The binding site on this type II toxin-antitoxin system YafQ family toxin posed a mixed chemical problem. Its helices offered aliphatic side chains bordered by arginine and lysine, while the neighbouring loops and strands presented a tyrosine and a cluster of carboxylates. A nanobody had to cover the nonpolar surface while accommodating charges of both signs.

Target sequence: MRRSCSRTSAYDVPAGRTHRFKKDVALARRRGKDLSKLRHILERLIAEEPLSDRHRDHPLIGDDVGRSECRVEPDWLLLYKLEGEDIIFERTGPHADLFR

Starting nanobody sequence: QVQLVESGGGLVQAGDSLRLACAASGITSGIKSMGWFRQAPGKEREYIARITWSGGRTYYADSVKGRYTISRDNAKNTAYLQMNSLKPEDTANYYCAARAVILDDFDPVVIMYWGQGTQVTVSS

Predicted structure:
């Protein structure tokens, strides 16, 4: 493979989710959670449309700067990160699972 | 899905201006940015300008900085590229591109949509 300098696209930042988020979604499904609620929030975040106040969407501080948290339900959280033009879904689940 | 329709290419002389337009239609809510690439024969495709849909931030390649201006009209889902002081080396096929994020199940994925390209030829 050629190792010379290559021009990379300014569009090189991926949208995504972590491997752990995928497992978290699978667990929520097994626990009988209404995943349509999660999908609705993900769609609004992707479209950069505001969430209603009930979801308590807010950026995190300190060591978690750059990350945000919102509520799908009172004890069903979504952690996500904004990176440039992209969004990365990191974790979802009850507070005890995400912050223990 | 998104369709991109380009317009405004043609044959001009060095020093002339052209304005390209790229109209997006279809399901456009996931578009994060629109931009322009160009490719001259025998050369790699070059990313020359980009504008974010939210906030309107712009980016330009050094080769066109100061001569090209990208803009957007969100109501028309259209991006424009104003190209001034054109040089023979700007001769290329110009492609509009839109970067969108969609959900595949619960996985966000990046989709790049491309126009068909429009030829810009700058004669000396």
């Amino acid at each position: 493979m050629r190792r010379s300098c290559s021009r990379t696209s300014a569009y090189d930042v991926p949208a995504g989710r972590t491997h752990r988020f995928k497992k978290d979604v699978a667990l929520a499904r097994r626990r009988g959670k209404d995943l349509s609620k999660l999908r609705h929030i993900l769609e609004r975040l992707i479209a950069e449309e505001p969430l209603s106040d009930r979801h308590r969407d807010h950026p995190l501080i300190g060591d978690d700067v750059g990350r945000s948290e919102c509520r799908v339900e009172p004890d069903w959280l979504l952690l996500y990160k904004l990176e440039g033009e992209d969004i990365i879904f990191e974790r979802t689940g009850p507070h005890a699972d995400l912050f223990r | 899905q998104v369709q991109l329709v380009e317009s405004g290419g043609g044959l001009v002389q060095a020093g002339d201006s052209l304005r390209l337009a790229c109209a997006a239609s279809g399901i456009t809510s996931g578009i994060k940015s629109m931009g322009w690439f160009r490719q001259a024969p025998g050369k790699e495709r070059e990313y020359i300008a980009r504008i974010t849909w939210s906030g309107g931030r712009t980016y330009y390649a050094d080769s066109v900085k100061g001569r090209y201006t990208i803009s957007r009209d969100n109501a028309k889902n259209t991006a424009y590229l104003q190209m001034n002081s054109l040089k023979p080396e700007d001769t290329a096929n110009y492609y509009c591109a839109a970067r969108a994020v969609i959900l595949d199940d619960f996985d966000p994925v990046v989709i790049m949509y491309w126009g068909q390209g429009t030829q810009v030829t700058v004669s000396s």

All structures and outcomes here came from computational prediction, with nothing measured. Residues are numbered sequentially along each chain, without an antibody numbering scheme.

## Mutant 1: L103F and F106H

With L103F and F106H in CDR3, the nanobody scored far below the starting design. Phe106 had lain against target Val25, Leu35, Leu38, Arg39 and Leu42, whereas the more polar histidine reached only Leu35. Phe103 exchanged target Ile46 for Glu43, and the binder shifted. Lost nonpolar contact at either position could have been responsible.

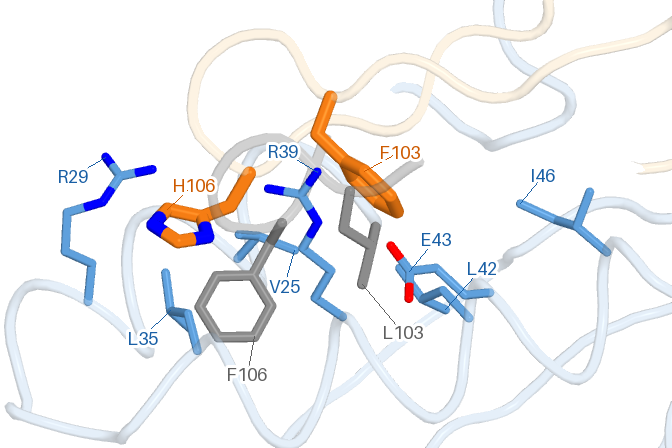
F106H and L103F near target Leu35, Arg39 and Leu42, with old side chains gray, new ones orange and target residues blue. Only one of the repeated predictions is pictured each time, with dashes for its possible hydrogen bonds; the description keeps to bonds found in a majority of the models.

## Mutant 2: R50P and L103G

Pairing R50P in CDR2 with L103G was predicted to diminish binding severely. Arg50 had touched target Tyr11 and formed a salt bridge with Glu85, while Leu103 had covered target Arg39, Leu42 and Ile46. Proline and glycine offered neither the charge nor the reach, and the mutant could not be placed reliably.

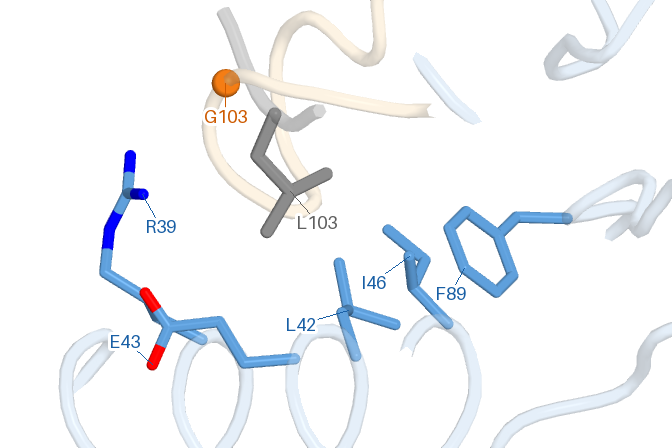
L103G, laid onto the earlier pose, beside target Arg39, Leu42 and Ile46.

## Mutant 3: R99K

R99K in CDR3 scored about level with the starting design and was not kept. The binder moved and lost a hydrogen bond to the backbone of target Val13, but lysine retained the contact with target Tyr11 and the salt bridges to Glu85 and Asp86. Positive charge seemed to matter more than arginine's particular shape.

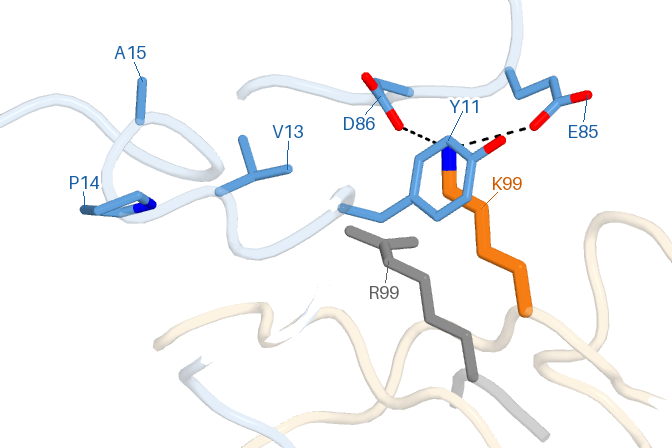
R99K among target Tyr11, Val13, Glu85 and Asp86.

## Mutant 4: R99L and L103E

R99L with L103E made the nanobody far less likely to bind, by the model. No dependable complex emerged. One substitution removed the charge facing target Glu85 and Asp86, and the other put a carboxylate where leucine had met target Leu42 and Ile46, so both were plausible causes.

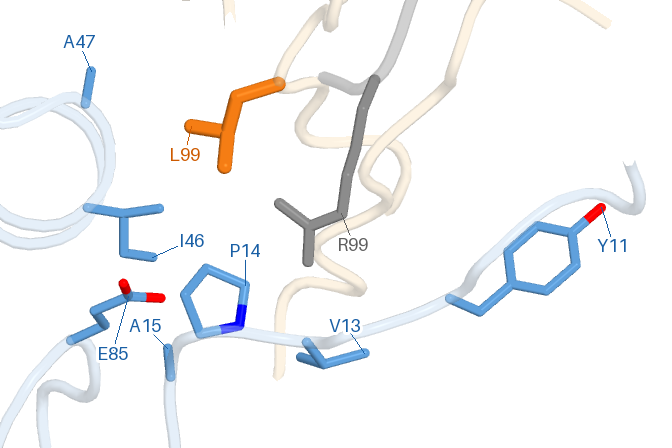
R99L with target Tyr11, Val13 and Glu85.

## Mutant 5: R99D and M112D

The CDR3 pair R99D and M112D scored far below the starting design. Both original side chains had rested on target Tyr11. The mutant's position was too uncertain to assign contacts, though aspartates would probably cover that ring poorly, and Asp99 could repel target Glu85 and Asp86.

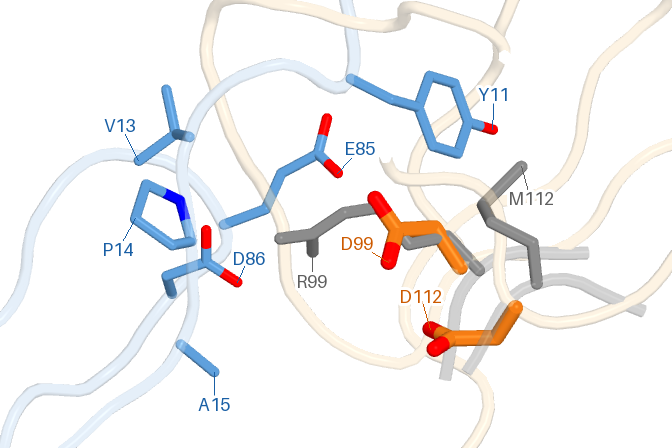
R99D and M112D, superimposed on the earlier pose, near target Tyr11, Glu85 and Asp86.

## Mutant 6: L103F

Alone, L103F was predicted to diminish binding sharply. The ring again met target Glu43 in place of Ile46. As the binder shifted, its Lys32 lost bonds to target Ile46 and Glu48, and its Arg50 switched from target Glu85 to Glu48. Phenylalanine apparently fitted only by displacing the wider interface, which could also have sufficed to explain the first mutant.

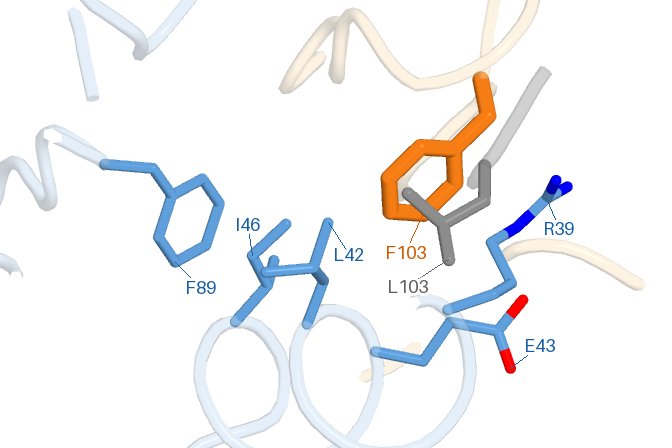
L103F beside target Leu42, Glu43 and Ile46.

## Mutant 7: S54F and V101T

S54F in CDR2 and V101T in CDR3 were together predicted to boost binding, and this mutant became the current lead. Phe54 lay against target Glu48, to which serine had hydrogen-bonded. Thr101 kept valine's contact with target Ile46 but lost Ala15. The ring's broader surface may have helped, although the contacts did not clearly explain the gain or apportion it.

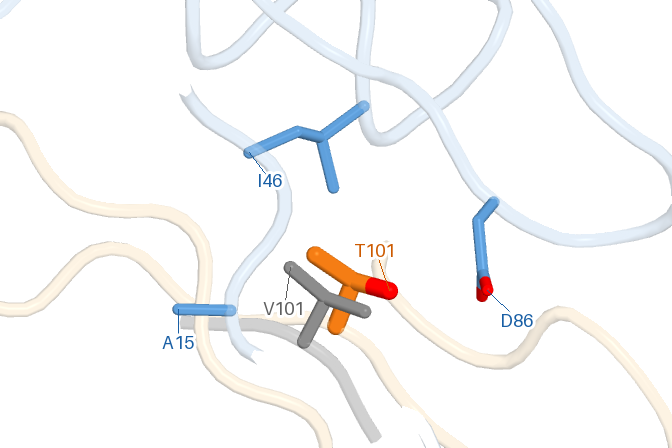
V101T near target Ala15, Ile46 and Asp86.

## Mutant 8: S29G and R99Y

Combining S29G in CDR1 with R99Y gave a mutant that scored far below the current lead. Binder position 29 only grazed target Ile46 and Ala47 before and after. Tyr99 lost the salt bridges to target Glu85 and Asp86 and merely brushed Thr8 and Ser9. Binder Ser33 and Arg50 also released Glu85 as the pose changed, suggesting that the missing charge was the larger problem.

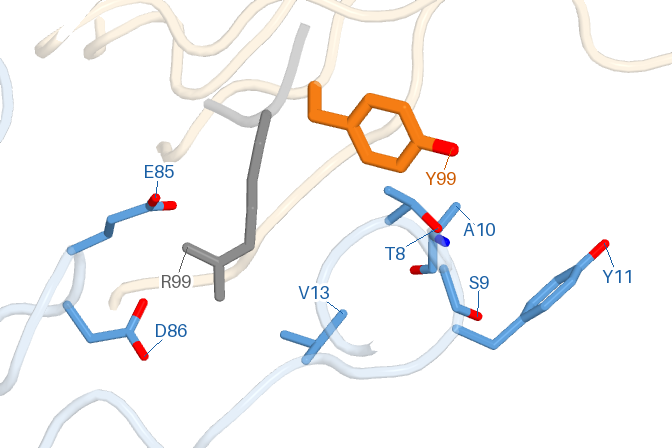
R99Y with target Thr8, Ser9, Glu85 and Asp86.

## Mutant 9: F106V

By the model, F106V made the nanobody more likely to bind, and it was carried forward. Valine retained only target Leu35 and Arg39 from the patch that phenylalanine had covered. However, the binder resettled: its Asp107 gained a salt bridge to target Lys22 while losing packing against Arg17, its Pro108 reached target Phe21, and its Arg50 met target Tyr11. The smaller side chain may have let the surrounding loop sit better.

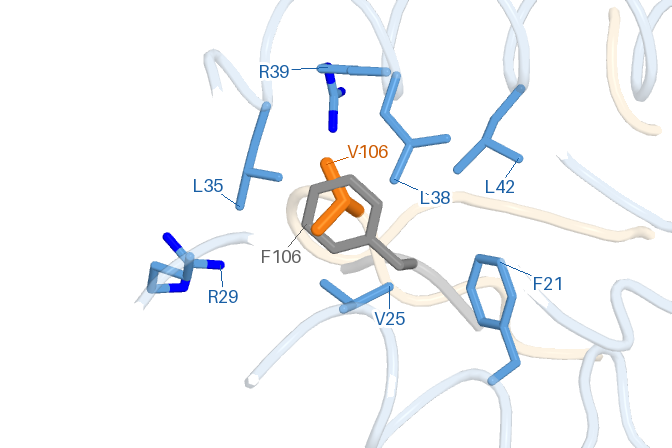
F106V facing target Val25, Leu35, Leu38, Arg39 and Leu42.

## Mutant 10: L103Y and D107Q

L103Y plus D107Q was predicted to diminish binding greatly. In the current lead, Leu103 sat against target Leu42, Glu43 and Ile46, and Asp107 in CDR3 paired with target Arg17 and Lys22. The mutant had no convincing placement, perhaps because it combined aromatic bulk at one position with lost charge at the other.

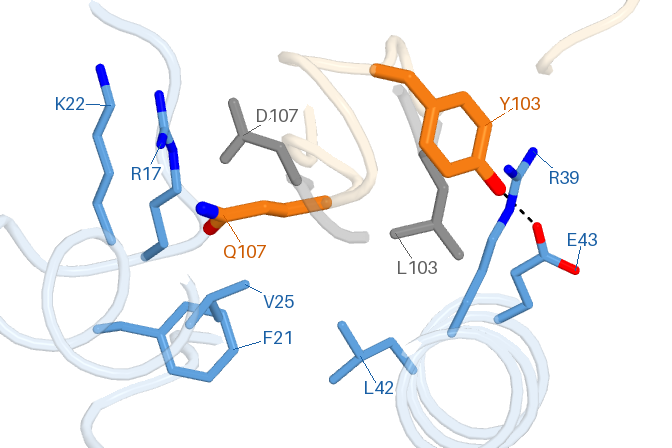
L103Y and D107Q with target Arg17, Lys22, Leu42 and Glu43.

## Mutant 11: S29L

S29L left predicted binding essentially unchanged, so the current lead stood. Like serine, leucine only skimmed target Ile46 and Ala47. The position was probably too peripheral for extra nonpolar surface to count.

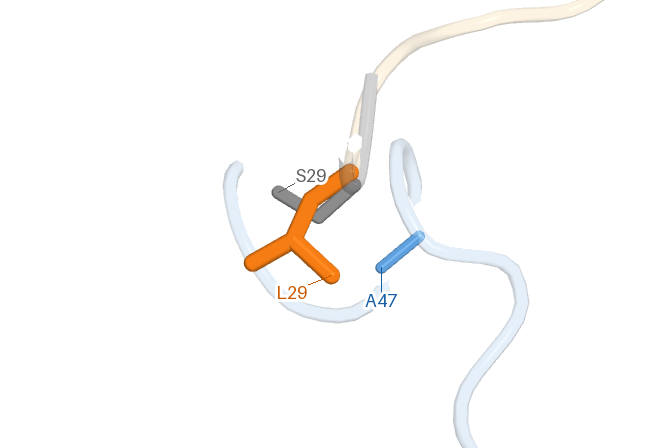
S29L near target Ala47.

## Mutant 12: R99K and M112I

The mutant carrying R99K and M112I scored above the current lead and replaced it. Lys99 preserved the salt bridges to target Glu85 and Asp86 but lost a hydrogen bond to the Asp12 backbone. Ile112 added target Val13 to methionine's contact with Tyr11, and the backbones of binder Met34 and Gly35 gained hydrogen bonds to that tyrosine. The pair seemed to seat Tyr11 more snugly. R99K had been neutral in an earlier background, but M112I was never tested alone.

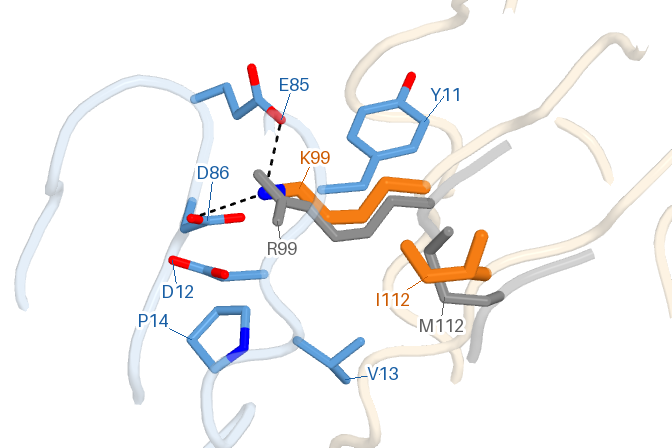
R99K and M112I around target Tyr11, Val13, Glu85 and Asp86.

## Mutant 13: L103F and D105G

L103F with D105G in CDR3 was less likely to bind, by the model, than the current lead. This time Phe103 kept leucine's partners and added target Arg39. Gly105 held the backbone hydrogen bond to Arg39 but lost aspartate's salt bridges to target Arg29 and Arg39, while binder Asp107 parted from target Lys22. Poorer charge pairing may have contributed alongside the ring's bulk.

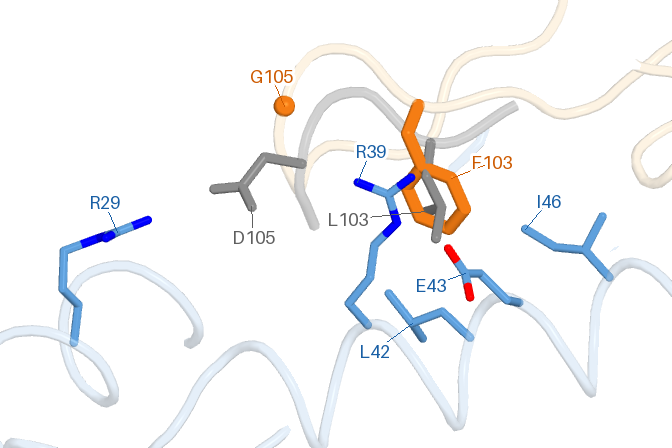
L103F and D105G near target Arg29, Arg39 and Leu42.

## Mutant 14: S33H and D107E

Together, S33H in CDR1 and D107E scored far below the current lead. Ser33 had hydrogen-bonded to target Tyr11 and Glu85. Histidine touched both but bonded only to Tyr11, which lost its contacts with binder Met34 and Arg50. Glu107 paired with target Arg17 but no longer with Lys22. Crowding near the tyrosine and an overlong acid were both possible causes.

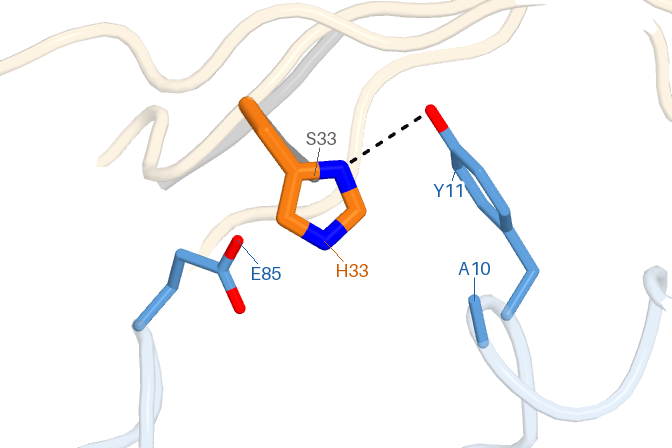
S33H beside target Ala10, Tyr11 and Glu85.

## Mutant 15: S33A and K99E

S33A and K99E were predicted to diminish binding steeply. Lacking serine's hydroxyl, Ala33 made no lasting contact. Glu99 hydrogen-bonded to target Tyr11 but placed negative charge near Asp86, where lysine had formed a salt bridge. Binder Met34, Gly35 and Arg50 also lost hold of Tyr11, consistent with disruption of the whole polar network.

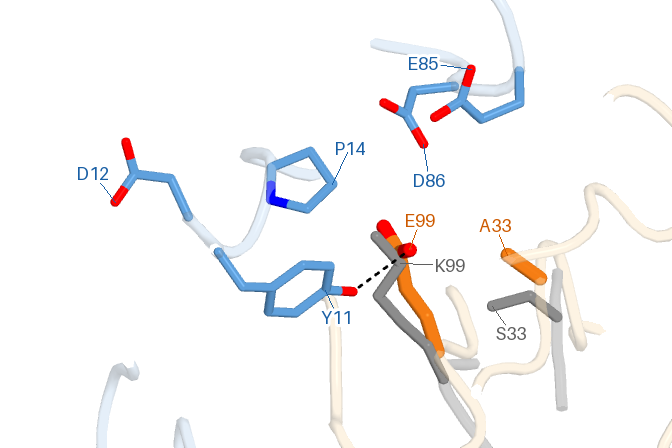
K99E and S33A with target Tyr11, Glu85 and Asp86.

## Mutant 16: V106F and I112M

Restoring two starting residues, V106F and I112M, made the model rate binding far less likely. Phe106 regained target Val25, Leu38 and Leu42, while Met112 lost target Val13. Binder Ser33 lost a hydrogen bond to target Tyr11, and binder Asp107 its bridge to target Lys22. Broader helix coverage apparently did not offset these losses.

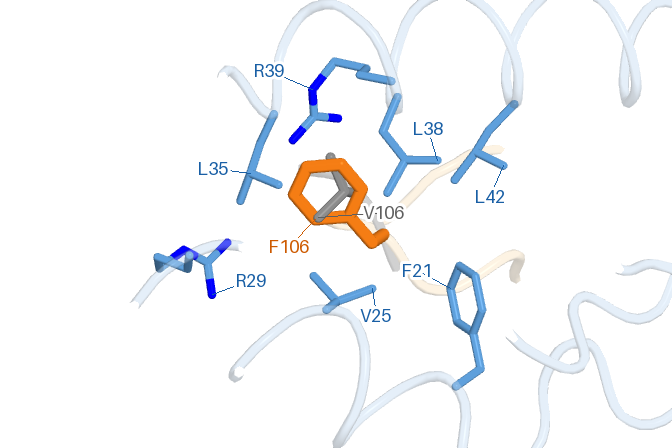
V106F against target Val25, Leu35, Leu38 and Leu42.

## Mutant 17: K32N and V106W

K32N in CDR1 with V106W scored far below the current lead. Asn32 kept the hydrogen bond to the backbone of target Ile46 and touched Ala47, but lost the salt bridge to Glu48. Trp106 covered the same patch as phenylalanine had, while binder Ser33 and Lys99 lost contacts with target Glu85. Either the missing charge or the large ring could have unsettled the fit.

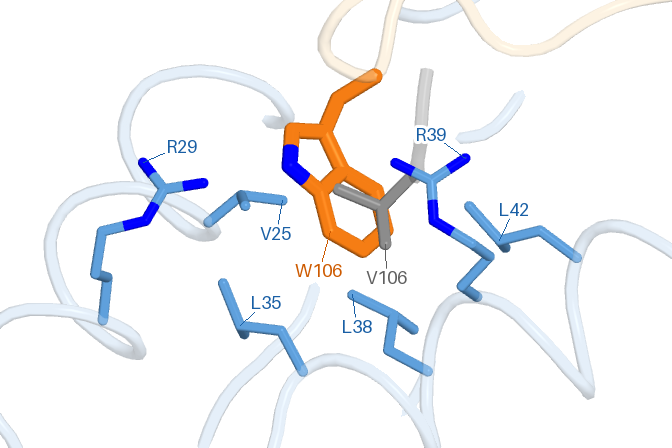
V106W near target Val25, Leu35, Arg39 and Leu42.

## The resulting design

Mutant 12 was the best overall, carrying S54F, R99K, V101T, F106V and M112I. It scored far above the starting design, and its interface was predicted with confidence.

Final nanobody sequence: QVQLVESGGGLVQAGDSLRLACAASGITSGIKSMGWFRQAPGKEREYIARITWFGGRTYYADSVKGRYTISRDNAKNTAYLQMNSLKPEDTANYYCAAKATILDDVDPVVIIYWGQGTQVTVSS

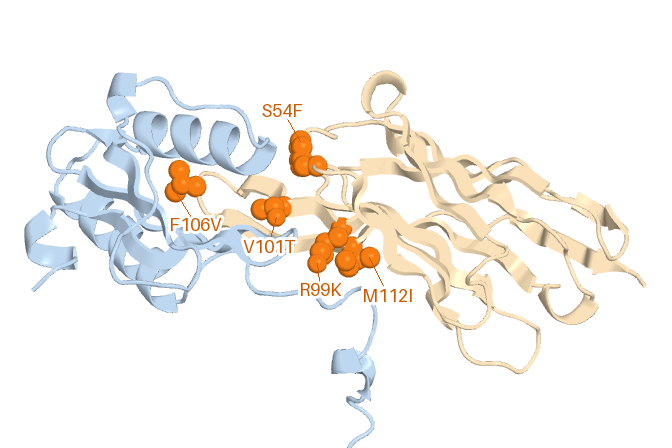
The final complex, with the target pale blue, the binder pale orange and side chains that differ from the start as orange spheres.

## What the target asked of a binder

Along the target's helices, the predictions favored modest aliphatic side chains: binder Leu103 against Leu42 and Ile46, and binder Val106 against Leu35 and Arg39. Around target Tyr11, they favored a small hydrogen-bonding residue at binder position 33 and a branched nonpolar one at 112, the latter tested only alongside Lys99. Binder Phe54 and Thr101 were likewise supported only as a pair.

The favored designs also matched charges, placing binder Lys32, Arg50 and Lys99 opposite target Glu48, Glu85 and Asp86, and binder Asp105 and Asp107 opposite target Arg29, Arg39, Arg17 and Lys22. Most of that evidence came from double substitutions. The changes to avoid, by these predictions, were removing or reversing those charges, crowding target Tyr11, and putting aromatic rings at binder position 103 or 106, even where a ring touched more of the target.